The target is a TNase-like domain-containing protein from an Actinomycetes bacterium.

Target sequence: MIPIIVSSCLTLVSCTATRISSDAGGRILGTVTAVHDGDTLSVTIAGQEETIRLIGVDTPETVHPTKPVQCWGPEASSYTKSSFPPGTRVSLVRDVEARDRYGRFLAYVYRASDNLFLNMELVEQGWGRAYPYEPNTSLSTDFAGAEHLASTNQRGLWAHCQR

Starting minibinder sequence: MSRRISRRERRRLLREIRRLLREIEESASEEVIRRLFAKEEKVRRKGIPLSDPLYQEKFFLPEEKEELERQ

The two are predicted to dock like this:
């Protein structure tokens, strides 16, 4: 007589990464007012305009006061401008540090209409590089994976720029 | 460059900002965000620049961060 092994019934893990739906913290609601660069935009939050620097991604520079315009920078900037035009509703999620030393608000940015994850989309499609910067590294493994995928599929800067 | 604010007042303001940042992790209501922005403006008006270590969490050692939280 063999005893019935009651296996833990919940072990069927469904790996889903279709949407970045984070419950790690509250979502800060805002409205885009301007895009300054591929990884930098202005958002009105609670009636106050804030400059947002995207966590985890670094797009090539276009408007830096001391750096030259870099390959694929105008393309990344155009993507962010066309995808997040002024008036776009967004949700922002912070990581550990809320502001950089320039006072820019540091966030993961999601488009409210469809939850498109701007930070990750920029890396995954080759408009920017993964940029792990302590202490805001909660998603750095995911960004590194997205960068690897963009590189091996020759997306954006990986097809058009030297390295 | 901070010139007009005591060390004790700086620690108090940092504690209040940190408390609001933790509250945002649980619920990012518009009211909490406005309180954060108002507190940040108060710090700015007291002459603390955004390059001040009070705004740069990543430059604090763990024990320094904990001390700032305690007073």
């Amino acid at each position: 007589m063999i005893p019935i092994i009651v296996s833990s019934c919940l072990t069927l893990v469904s790996c889903t990464a279709t949407r970045i739906s984070s419950d790690a913290g509250g979502r800060i609601l805002g409205t885009v007012t301007a895009v300054h660069d591929g990884d930098t935009l202005s958002v009105t939050i609670a009636g106050q305009e804030e400059t947002i620097r995207l966590i985890g991604v670094d797009t090539p520079e276009t408007v830096h006061p001391t750096k030259p315009v870099q390959c694929w920078g105008p393309e990344a900037s155009s993507y962010t401008k066309s995808s997040f035009p002024p008036g776009t509703r967004v949700s922002l999620v912070r990581d550990v540090e809320a502001r950089d030393r320039y006072g820019r608000f540091l966030a993961y940015v999601y488009r409210a209409s469809d939850n498109l994850f701007l930070n990750m989309e920029l890396v995954e499609q080759g408009w920017g590089r993964a940029y792990p910067y302590e202490p805001n590294t909660s998603l750095s493994t995911d960004f590194a994976g997205a960068e690897h995928l963009a590189s091996t599929n020759q997306r954006g800067l990986w097809a058009h720029c030297q390295r | 460059m901070s010139r007009r604010i005591s060390r004790r007042e700086r620690r108090r303001l940092l504690r209040e900002i940190r408390r609001l940042l933790r509250e945002i992790e649980e619920s990012a209501s518009e009211e909490v965000i406005r309180r954060l922005f108002a507190k940040e403006e108060k710090v700015r008006r007291k002459g603390i620049p955004l390059s001040d270590p009070l705004y740069q969490e990543k430059f604090f050692l763990p024990e320094e961060k904990e001390e700032l939280e305690r007073q």

All structures and binding effects described here are predicted by computer rather than measured.

## Trial 1

Problem: Hypothetically, would the binder substitutions Ile24Leu, Phe37Tyr and Glu57Asp make predicted binding worse or better?

Solution: Worse, with no reliable pose. In the starting design, Ile24 on the first helix touches target Ile28, and Phe37 on the second rests against target Ile45, Gln48 and Glu50. Reshaping both may spoil the fit. The starting design remains the parent, meaning the best design so far.

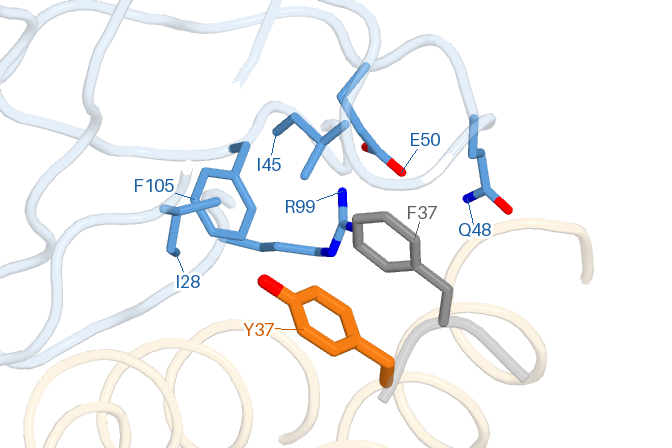
Phe37Tyr overlaid on the parent's pose near target Ile45, Gln48 and Glu50, with the old side chain gray, the new orange and target residues blue. Here and below, any dashes link polar atoms that lie close in one sampled model; the text follows the consensus of the predictions, so the two can differ.

## Trial 2

Problem: Suppose someone swaps in Ile24Val and Arg34Trp. Is that an upgrade for predicted binding?

Solution: No, a downgrade, and the pose is uncertain. Valine may be too short to reach target Ile28, while tryptophan adds bulk where binder Arg34 only grazes target Ala46.

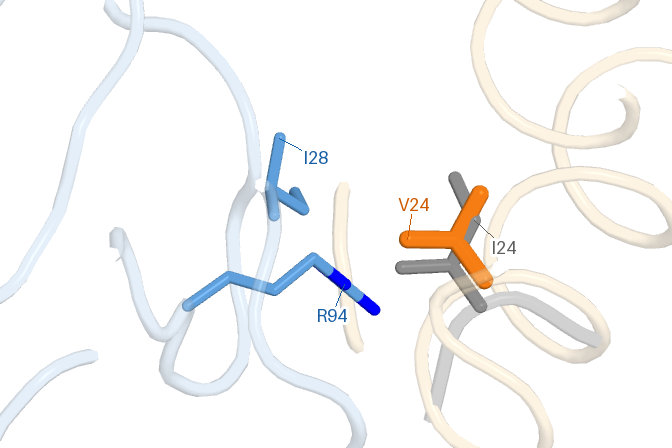
Ile24Val overlaid on the parent's pose, with target Ile28 and Arg94.

## Trial 3

Problem: Is predicted binding enhanced by the Arg7Glu and Glu25Asp variant?

Solution: Yes, greatly enhanced, and this becomes the parent. Binder position 7 makes no lasting contact either way. Asp25 keeps glutamate's salt bridge to target Arg94 and backbone hydrogen bond to target Gly26, while binder Leu50 gains contact with target Arg99. The shorter acid may hold the bridge more rigidly, though neither substitution is tested alone.

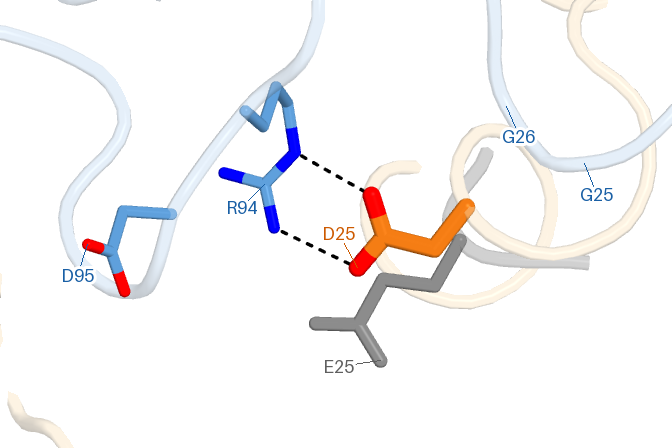
Glu25Asp with target Gly25, Gly26, Arg94 and Asp95.

## Trial 4

Problem: Is Ile24Leu with Glu40Arg a predicted upgrade?

Solution: No, a large downgrade, without a dependable pose. The parent's Glu40, on the second helix, forms a salt bridge with target Arg99, so arginine probably turns attraction into repulsion. Leucine may also fit target Ile28 less well.

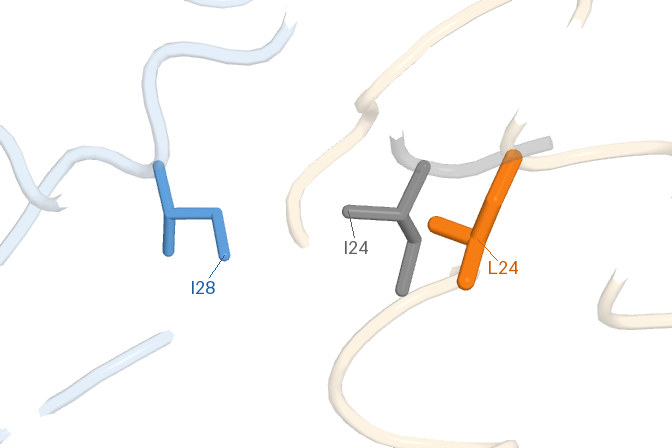
Ile24Leu overlaid on the parent's pose, with target Ile28.

## Trial 5

Problem: Is binding expected to be worse or better with Asp25Asn, Glu26Leu and Leu50Ile?

Solution: Far worse, and no convincing pose emerges. Asparagine lacks the charge that pairs with target Arg94, and isoleucine reshapes the loop side chain lying against target Arg99. Binder Glu26 has little contact to lose.

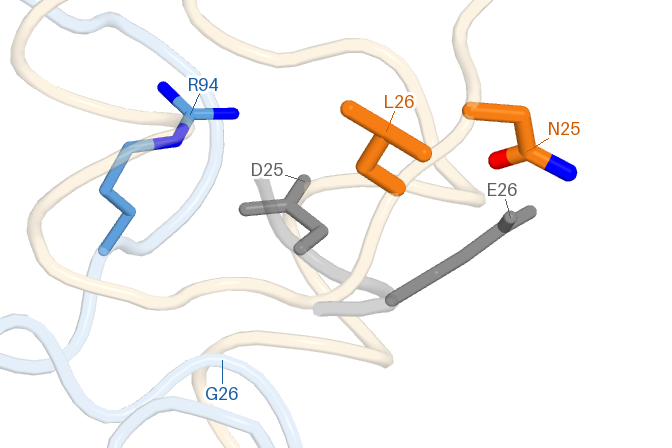
Asp25Asn and Glu26Leu overlaid on the parent's pose, with target Gly26 and Arg94.

## Trial 6

Problem: Would Glu26Lys and Leu50Thr make the modelled binding worse or better?

Solution: Much worse, with an unreliable pose. Binder position 26 only brushes the target, so the likelier cause is threonine, which is smaller and more polar than the leucine resting on target Arg99.

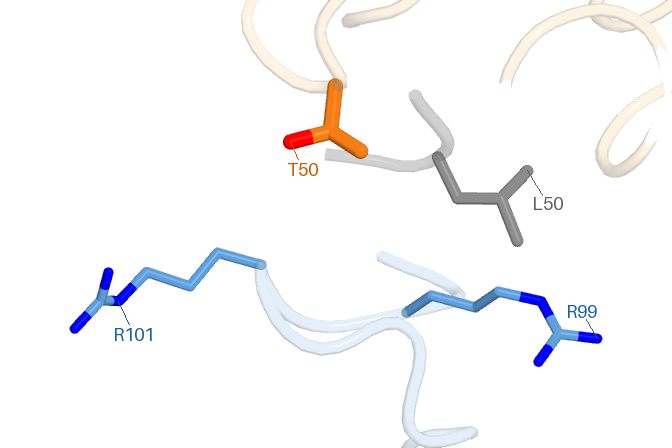
Leu50Thr overlaid on the parent's pose, with target Arg99 and Arg101.

## Trial 7

Problem: Suppose Asp25Glu and Glu26Met go in. Is that an upgrade for computed binding?

Solution: No, a steep downgrade. Binder Glu25 still bonds to target Arg94 and Gly26, Met26 remains peripheral, and Glu57 gains a backbone hydrogen bond to target Glu97. These contacts do not explain the drop, although it fits Trial 3 in suggesting a preference for aspartate.

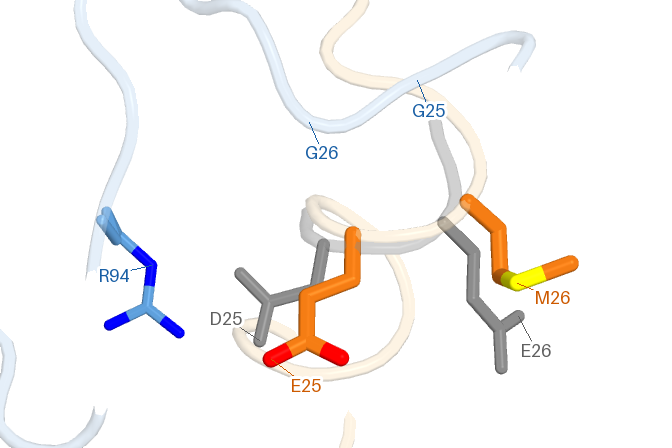
Asp25Glu and Glu26Met with target Gly25, Gly26 and Arg94.

## Trial 8

Problem: Is predicted binding enhanced by Leu21Met, Phe37Tyr and Gln56Asn?

Solution: No, sharply diminished. Binder Met21 keeps leucine's contacts with target Arg94 and Ala98. Tyr37 adds hydrogen bonds to target Glu50 and the Ile45 backbone, but no longer packs against Ile45. The shorter Asn56 loses a hydrogen bond to target Arg99's backbone, and binder Glu40 stops packing there. The losses apparently outweigh the new bonds.

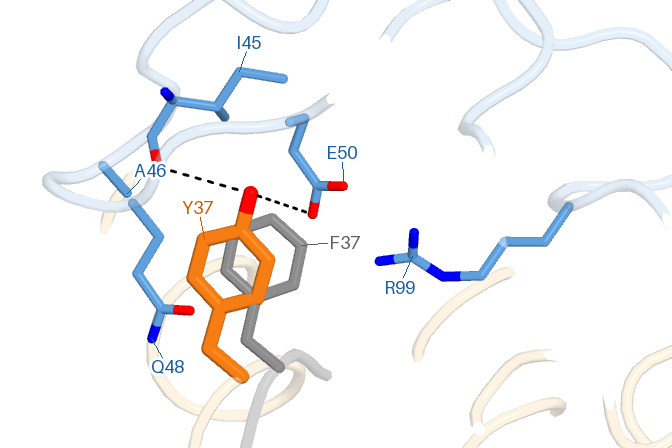
Phe37Tyr with target Ile45, Ala46, Gln48, Glu50 and Arg99.

## Trial 9

Problem: Is Glu26Lys with Leu36Phe an upgrade in the prediction?

Solution: Yes, an upgrade, and both carry forward. Binder Lys26 stays peripheral. On the second helix, Leu36 has no steady contact, whereas the larger Phe36 just reaches target Arg99 and Phe105. Binder Glu57 also settles against target Val96. This extra contact may help, and lysine's presence here points further toward Leu50Thr as the problem in Trial 6.

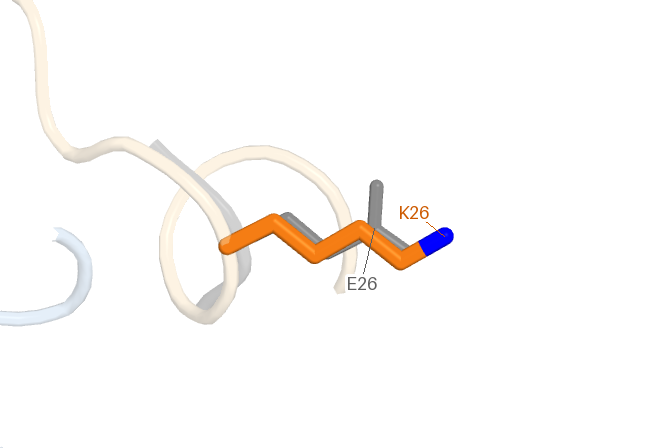
Glu26Lys, with no target residue near enough to draw.

## Trial 10

Problem: Is modelled binding worse or better with Ile33Tyr, Glu57Met and Glu67Lys?

Solution: Far worse, with no trustworthy pose. The parent's Ile33 nestles among target Ile28, Ile45 and Ala46, a nonpolar patch that tyrosine may overcrowd. Methionine also changes the contact with target Val96, while binder Glu67 has no steady partner.

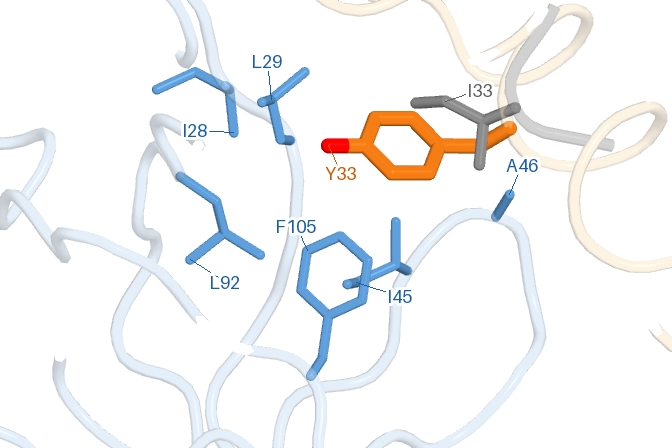
Ile33Tyr with target Ile28, Ile45, Ala46 and Phe105.

## Trial 11

Problem: Hypothetically, would Ser27Lys, Leu50Ser and Glu67Ala make predicted binding worse or better?

Solution: Much worse, and the binder shifts. Its Ser50 hydrogen-bonds to target Asp100's backbone but gives up leucine's packing on Arg99, probably a poor trade. Binder Lys27 loses serine's faint contacts, and Glu57 leaves target Val96.

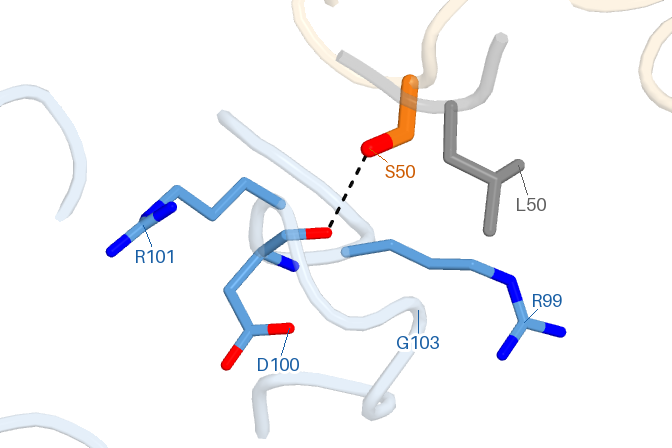
Leu50Ser with target Arg99, Asp100, Arg101 and Gly103.

## Trial 12

Problem: Suppose someone introduces Arg8Glu, Ser27Gly and Gln56Ser. Is binding expected to get an upgrade?

Solution: No, a downgrade. In the binder's loop, Ser56 keeps a hydrogen bond to target Glu97 but loses glutamine's packing against it. Gly27 may also loosen the link between the first two helices. Binder position 8 makes no lasting contact.

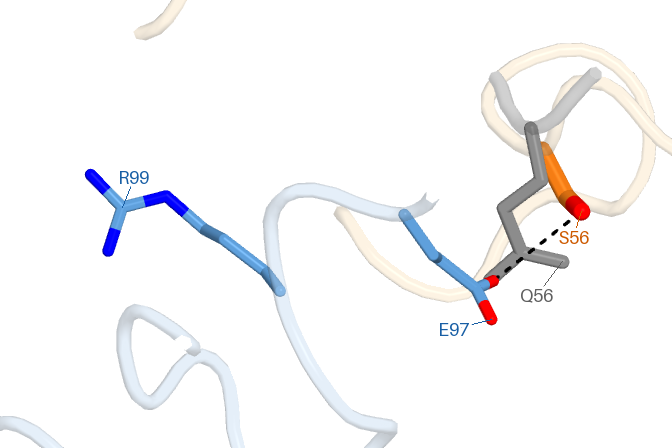
Gln56Ser with target Glu97 and Arg99.

## Trial 13

Problem: Is computed binding enhanced by Leu14Phe, Ser27Asn and Arg45Glu?

Solution: Yes, enhanced, giving a new parent. The contacts do not show why. Binder positions 14 and 45 have no steady partners before or after, Asn27 merely skims target Gly25, and Glu57 loses its packing on target Val96.

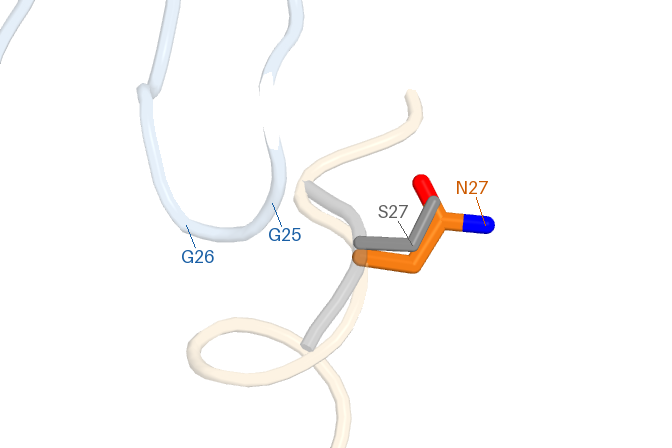
Ser27Asn with target Gly25 and Gly26.

## Trial 14

Problem: Is Asp25Gln with Glu40Asp a predicted upgrade?

Solution: No, a major downgrade, with the pose in doubt. Neutral glutamine cannot form the salt bridge to target Arg94, and aspartate may fall short of target Arg99, so both charge pairs are at risk.

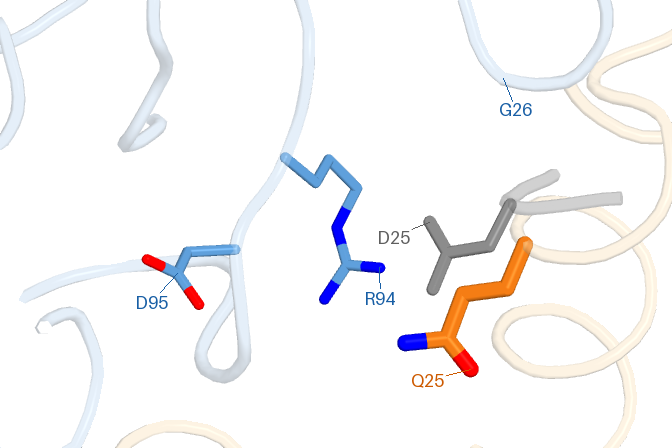
Asp25Gln overlaid on the parent's pose, with target Gly26, Arg94 and Asp95.

## Trial 15

Problem: Is predicted binding worse or better with Ala28Met and Ile33Glu?

Solution: Far worse, and no credible pose is found. The binder's small Ala28 lies against target Gly26, Arg27 and Ile28, where methionine may not fit. Glutamate would put a charge into the neighbouring nonpolar patch.

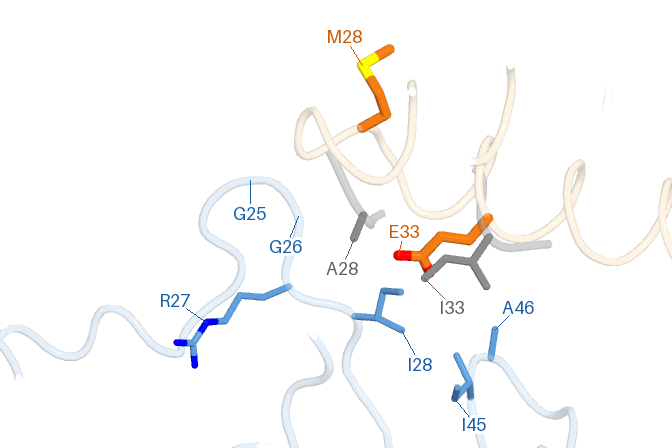
Ala28Met and Ile33Glu overlaid on the parent's pose, with target Gly26, Arg27, Ile28, Ile45 and Ala46.

## Trial 16

Problem: Would Phe37Tyr, Glu40Asp and Leu50Val make modelled binding worse or better?

Solution: Much worse, and the binder docks differently. Its Tyr37 moves to target Leu29, Asp40 to target Gly26 and Arg27, and Val50 to target Val93 and Tyr108. All three abandon their former partners, suggesting that together they fit the original site poorly.

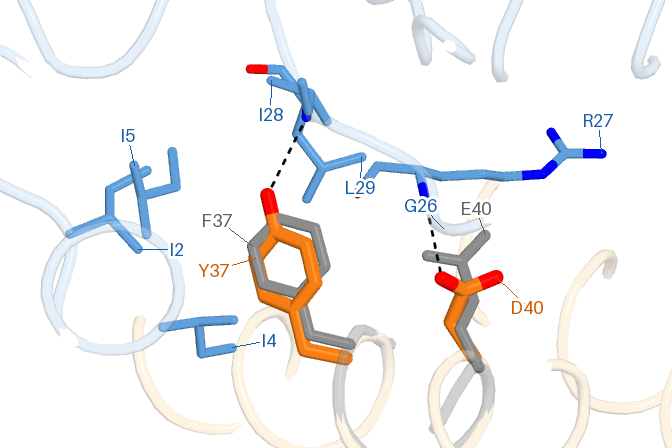
Phe37Tyr and Glu40Asp, with the parent overlaid on the new pose, near target Gly26, Arg27, Ile28 and Leu29.

## What the predictions favor

The best design comes from Trial 13 and is predicted to bind far better than the start. It carries Arg7Glu, Leu14Phe, Glu25Asp, Glu26Lys, Ser27Asn, Leu36Phe and Arg45Glu.

Final sequence: MSRRISERERRRLFREIRRLLREIDKNASEEVIRRFFAKEEKVREKGIPLSDPLYQEKFFLPEEKEELERQ

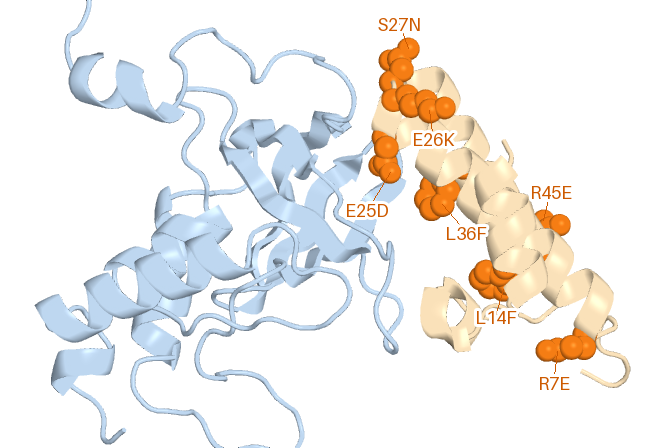
The final complex, with the target pale blue, the binder pale orange and side chains that differ from the start as orange spheres.

Because substitutions come in groups, each preference is an inference. The predictions favor nonpolar binder side chains of matching size: Ile24, Ala28 and Ile33 around target Ile28, Ile33 and Phe37 against target Ile45, and Phe36 against target Phe105.

The target's Arg94 and Arg99 each appear to want an acid and a nonpolar neighbour, supplied by binder Asp25 and Leu21 for the first and Glu40 and Leu50 for the second. Binder Gln56 adds packing on target Glu97 and a hydrogen bond to the Arg99 backbone.

The predictions argue against removing or resizing those acids, putting bulk or charge at binder positions 28 and 33, reshaping Ile24, Phe37 or Leu50, and shortening Gln56. In these models, new hydrogen bonds do not make up for lost packing.